Q: The target is a phage head-tail joining protein from Sphingomonadaceae, possibly one domain of it: MRIESGKLDRRVELLAPMMKQNDIGEVLEQWCAVANFWAQRLELRTVDVARTSGTDDVARGRYLIRYRDDLSTNLRVAIDGTLYAITGIDEPDRRTMMIISVEGL

The starting binder is a nanobody: QVQLQESGGGLVQAGGSLRLSCTTSGLTSSIYNMSWFRQAPGEEREFVGAILVRYGSTDYADSVKGRFTISRDNAKNTFYLQMNSLKTEDTAVYYCAAILIRNLHSGGNYDYWGQGTQVTVSS

Backbone model:
Amino acid sequence: MRIESGKLDRRVELLAPMMKQNDIGEVLEQWCAVANFWAQRLELRTVDVARTSGTDDVARGRYLIRYRDDLSTNLRVAIDGTLYAITGIDEPDRRTMMIISVEGL
Amino acid sequence: QVQLQESGGGLVQAGGSLRLSCTTSGLTSSIYNMSWFRQAPGEEREFVGAILVRYGSTDYADSVKGRFTISRDNAKNTFYLQMNSLKTEDTAVYYCAAILIRNLHSGGNYDYWGQGTQVTVSS
């Protein structure tokens, strides 16, 4: 699999939680934009479409990106104004490209 | 294990500046979020500001925005709190505190605290 630069047409904003404390001592999350990058939307796999109850009406996506070392499933992305959780990260070719799986929030 | 030690506190006149240091040791690459807190006598501990270590993103309490800046020196395993335009209301013991990467799943509690450094701002 190789990345064709002209197919990376979706702008992805990476969000990370900053932990803060409010006036009553509660630890709160503030989601901060920490990076952005280009991605290609991929077709969903049959296994992704066939996932069962509880999440059937949740928006899902798969995106191909160039390798980066700052992703984890604790983070979120914003794509075309919609916020998603990162639910999976795959490296089909080592340190060349990655596929991120996302679900709507 | 992570150990934190604050330094740089002292007496300073109102309008002055002071830089605090938080020296880290142990498994410092596991620190996700470093924060500064302060506590004046008889008051609850107050959030001052935080930095996301990997990304460099910062945020601050409204009471210190524009006056205080958090930074780091990776070569020295040290985080700084630069305090400018100090007011007598800034008088407190200042603490640094850390959240580790592994603790994001458990609600993001501050697991590690320094022992504190006194800042006194005189009029």

How does it sit on the target?

A: All structures and binding effects here are predicted, not measured. Numbering is sequential along each chain, with no antibody scheme.

The nanobody lies along a target strand, where its Y32, N33 and Y110 hydrogen-bond to the backbone of P17 and M19. Framework residues F37 and F47 meet target Q21. CDR2 surrounds target M18 and supplies salt bridges, from R54 to target D69 and from D59 to target K20. This design is the reference until another improves on it.

Q: What does A50G/Y110F do?

A: Predicted binding is essentially unchanged, so the reference stays. In CDR2, glycine gives up most contact with target M18. In CDR3, phenylalanine loses tyrosine's backbone hydrogen bond but rests against target M19 and K20. Binder L52 gains contact with target A16 and C32, which may compensate.

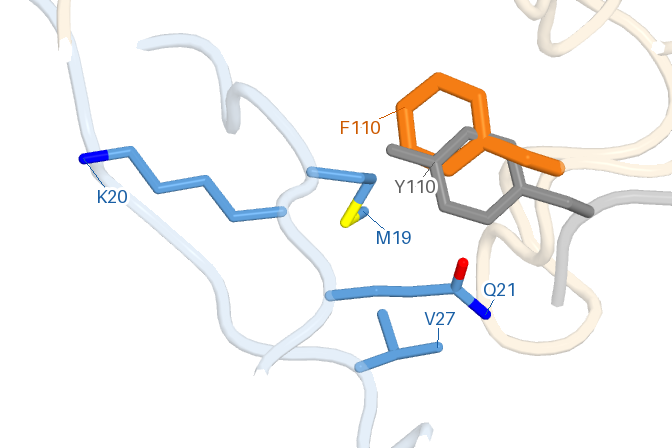
Y110F near target M19, K20 and V27, with the old side chain gray, the new one orange and target residues blue. The close-ups each come from a single predicted structure, whose polar contacts are dashed; a bond that most other predictions lack is treated as absent in the text.

Q: And D59N, in CDR2?

A: It is predicted to destabilize the complex greatly. Aspartate pairs with target K20 and hydrogen-bonds to Q30. The similarly sized but neutral asparagine leaves the nanobody without a reliable placement, suggesting that the charge matters.

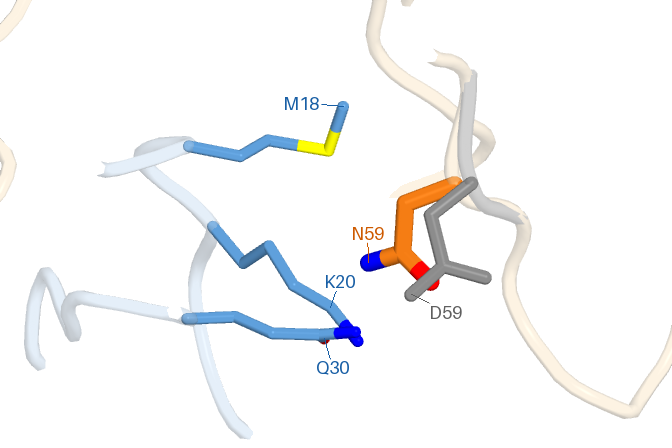
D59N laid onto the reference pose, beside target M18, K20 and Q30.

Q: What about R54Y in the same loop?

A: Predicted binding is sharply reduced. Arginine engages the target's acidic loop at D69 and D70. Tyrosine cannot form its salt bridge, a plausible cause, though the new arrangement is uncertain.

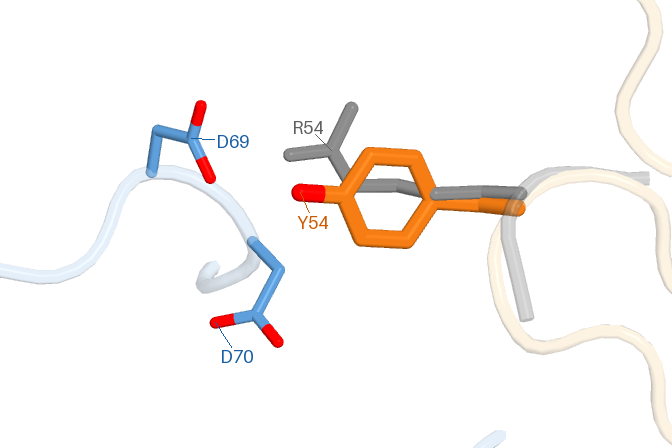
R54Y superimposed on the reference pose, near target D69 and D70.

Q: How does L52I/Y55H fare?

A: It is far less likely to bind, by the model. In the reference's CDR2, L52 touches target M18, while Y55 covers target A16 and V34 and bonds to D70's backbone. A smaller, more polar histidine may cover that patch poorly, but no dependable structure emerges and neither change is isolated.

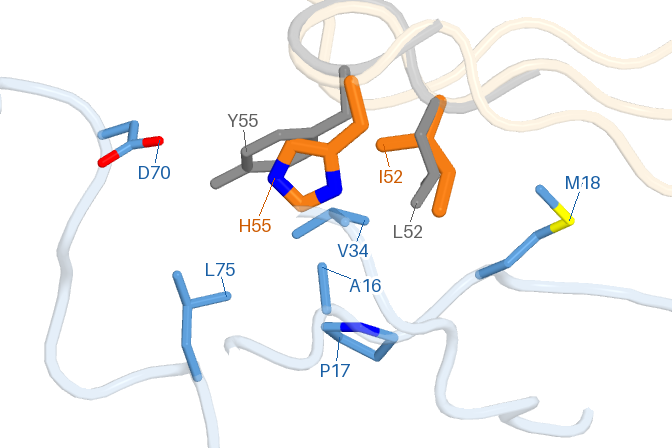
L52I/Y55H laid onto the reference pose, with target A16, M18, V34 and D70.

Q: What happens with T58I/G108F?

A: Predicted binding is greatly reduced. T58 in CDR2 only grazes target M18, as G108 in CDR3 does M19 and V27. These slight contacts don't explain the loss, and the new ones are uncertain.

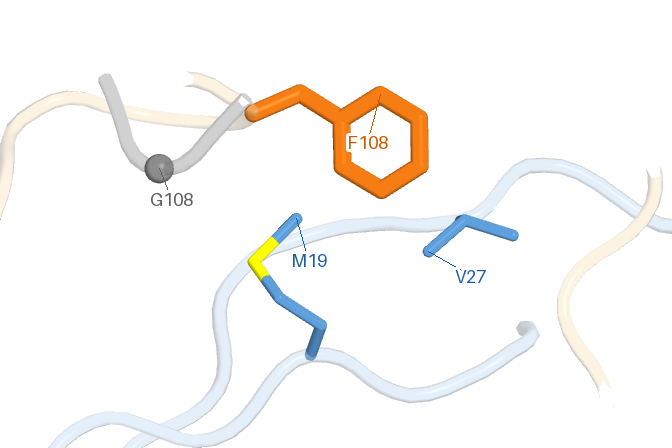
G108F beside target M19 and V27.

Q: And L52A/G108D?

A: The pair is predicted to destabilize the complex severely, leaving no clear binding position. Alanine shortens a side chain that meets target M18, and aspartate adds charge near nonpolar M19 and V27. Either could hurt, as could losing glycine's flexibility.

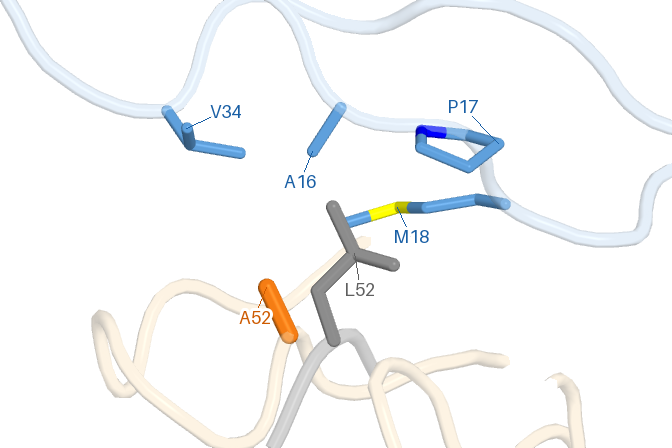
L52A near target A16, P17, M18 and V34.

Q: What comes of S57P/I101N?

A: Predicted binding is improved, and this becomes the reference. In CDR2, proline sits against target V34, which serine only brushes. Binder L52 gains target A16 and P17, and L104 reaches P17, although Y55 loses some contact with D70. Proline may steady the loop. CDR3 position 101 has no lasting target contact before or after, but could contribute indirectly.

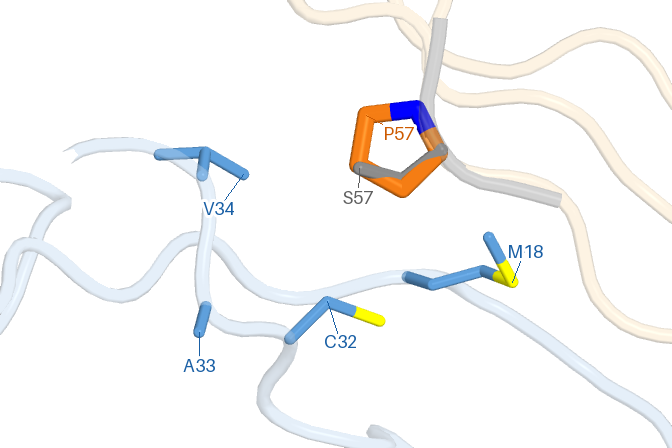
S57P beside target M18, A33 and V34.

Q: From there, what does R54M/Y110A do?

A: Binding is much less likely, by the model. Methionine still touches target D70 but loses the salt bridge and backbone hydrogen bond to D69. Alanine gives up the bond to target M19. Both losses may count.

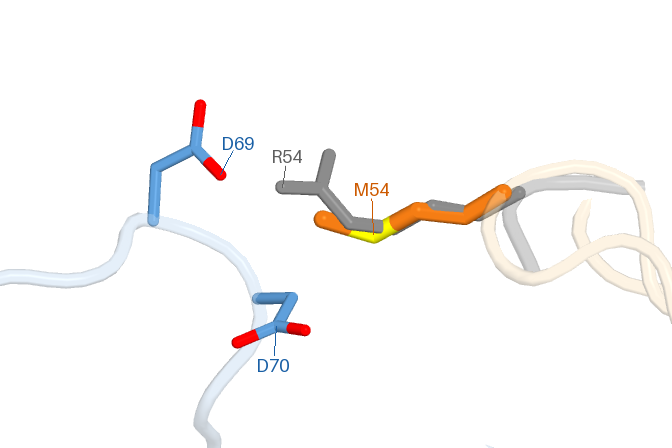
R54M with target D69 and D70.

Q: How about H105R, in CDR3?

A: Predicted binding is about the same, so it isn't kept. In the current reference, histidine touches target P17 and hydrogen-bonds to E29. Arginine bonds to target T73 and N74 instead, apparently an even trade.

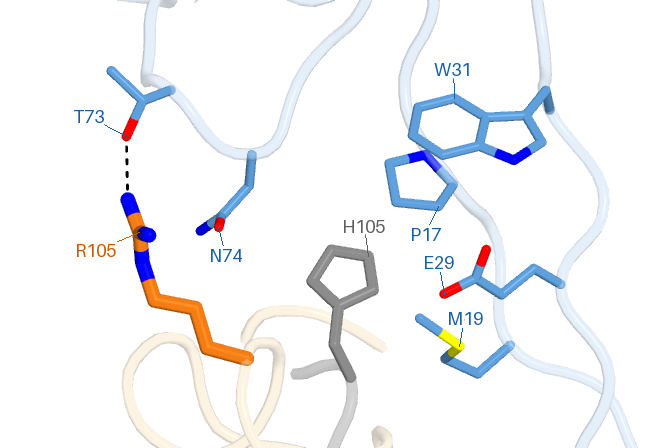
H105R among target P17, E29, T73 and N74.

Q: And A50W?

A: It is predicted to destabilize the complex strongly. Alanine fits against target M18, and there is probably no room for tryptophan, though this design cannot be placed with confidence.

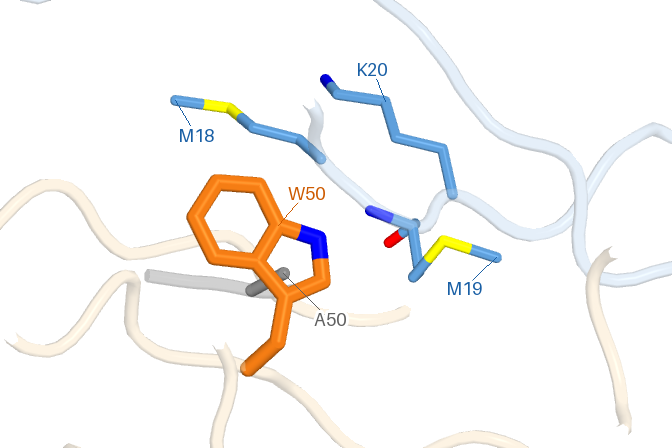
A50W near target M18, M19 and K20.

Q: What does L52F/R54H give?

A: Predicted binding is heavily reduced, with no trustworthy structure. The reference's L52 nestles among target A16, P17, M18 and C32, where phenylalanine may be too bulky. Histidine, short and mostly neutral, is unlikely to preserve R54's salt bridge to target D69.

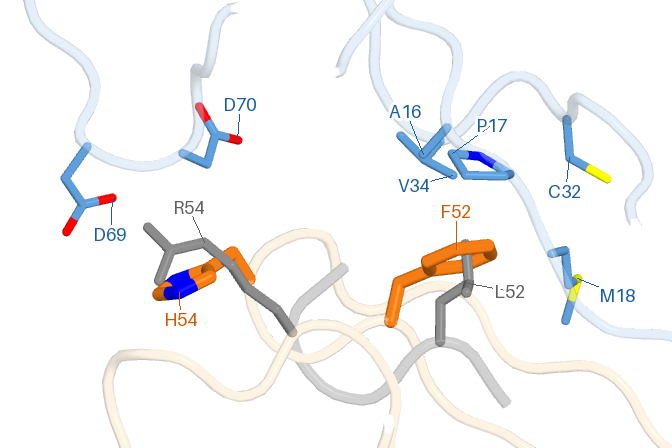
L52F/R54H with target A16, M18, D69 and D70.

Q: What about Y55W/P57K?

A: It is predicted to stabilize the complex and becomes the reference. Tryptophan keeps target A16 and V34, extends to L75, and both leans on and hydrogen-bonds to D70. Lysine retains target V34 and adds C32, so proline is not essential. Broader nonpolar coverage may explain the gain, even as binder N33 and L104 loosen from target M19.

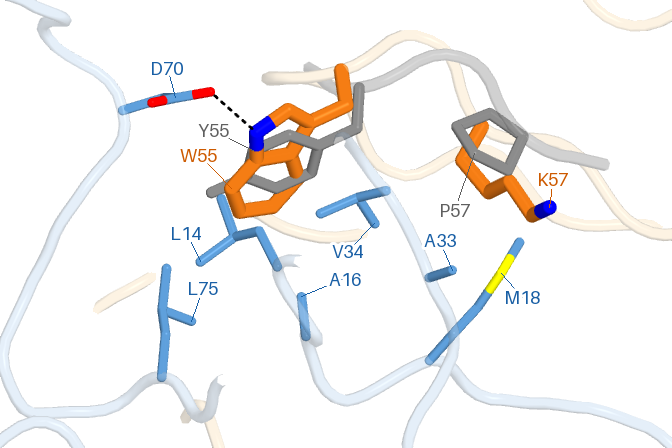
Y55W/P57K near target A16, V34, D70 and L75.

Q: How does N33F/L52I compare with that?

A: Predicted binding is reduced. In CDR1, phenylalanine contacts target M18 and M19, which N33 now only skims, while isoleucine meets M18 as leucine does. The contacts don't account for the decline.

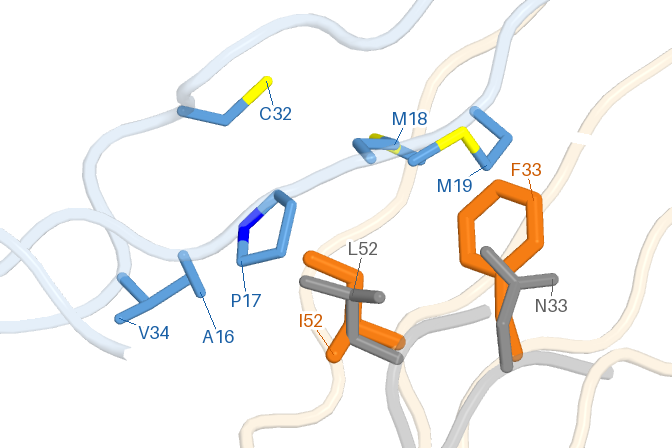
N33F/L52I beside target P17, M18 and M19.

Q: And N33Q?

A: This design is more likely to bind, by the model, and is the new reference. Glutamine lies against target M18 and M19 and hydrogen-bonds to M19's backbone, probably because its extra carbon brings the amide within reach. Binder D59 also regains its bond to target Q30.

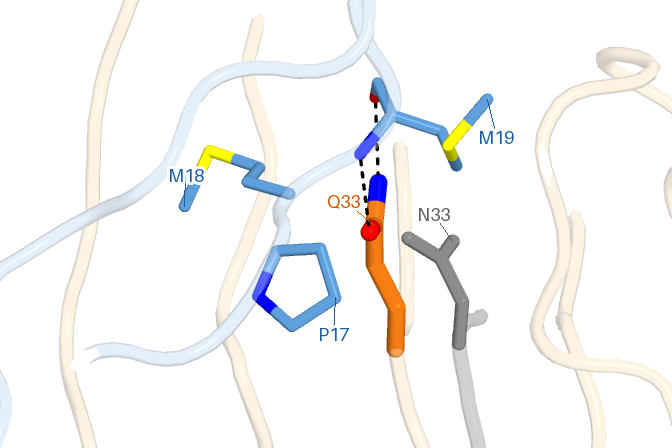
N33Q with target P17, M18 and M19.

Q: What is the effect of R54H/D59Y?

A: It is predicted to destabilize the complex. Histidine keeps target D70 but loses D69. Tyrosine touches target M18, K20 and Q30 and hydrogen-bonds to K20. Both salt bridges are gone, a likely cause, and binder Q33 and L52 also lose some contact with the strand.

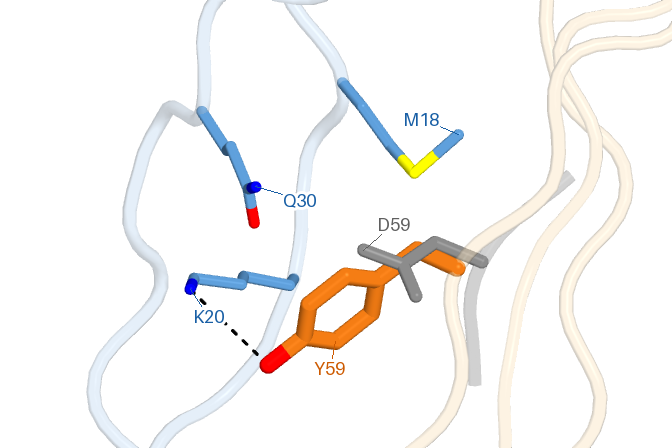
D59Y beside target M18, K20 and Q30.

Q: And I99L, in CDR3?

A: Predicted binding is effectively unchanged, and the reference stands. Either isomer rests on target M19, and binder L52's lost contact with target P17 has little apparent cost.

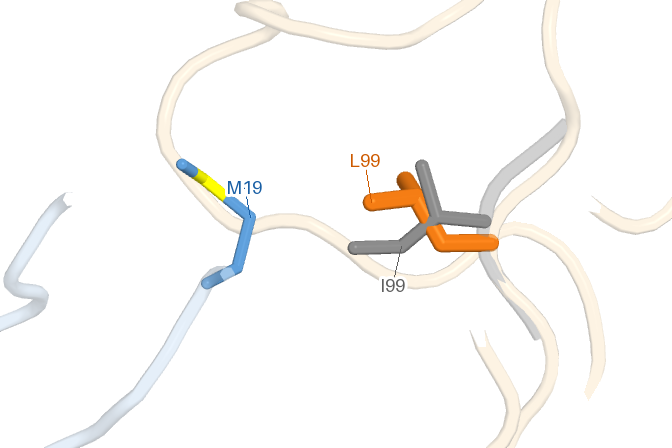
I99L next to target M19.

Q: Which design is best overall?

A: The one carrying N33Q/Y55W/S57K/I101N relative to the start: QVQLQESGGGLVQAGGSLRLSCTTSGLTSSIYQMSWFRQAPGEEREFVGAILVRWGKTDYADSVKGRFTISRDNAKNTFYLQMNSLKTEDTAVYYCAAILNRNLHSGGNYDYWGQGTQVTVSS

Its predicted binding is greatly improved over the starting design, and its interface is modelled with confidence.

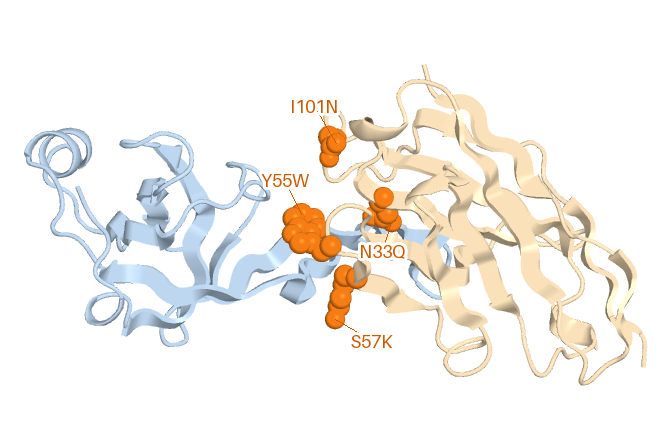
The final complex, with the target pale blue, the binder pale orange and side chains that differ from the start as orange spheres.

Q: What does this target want from a binder?

A: The predictions favor nonpolar coverage flanked by complementary charges: positive R54 facing target D69, and negative D59 facing target K20. Between them, they favor a small residue at binder position 50, leucine at 52 against target A16 to M18, and a large aromatic at 55 over target L14, A16, V34 and L75. At 57, a side chain that reaches V34 seems useful, though the evidence for 52, 55 and 57 comes from paired changes.

Along the strand, the favored design hydrogen-bonds to the target backbone through Y32, Q33 and Y110, with F37 and F47 covering target Q21. Positions 99 and 105 tolerate the changes tried, and phenylalanine appears acceptable at 110.

The predictions argue against removing either salt bridge or crowding position 50. Every design replacing L52 or G108 also fares worse, although always alongside another change.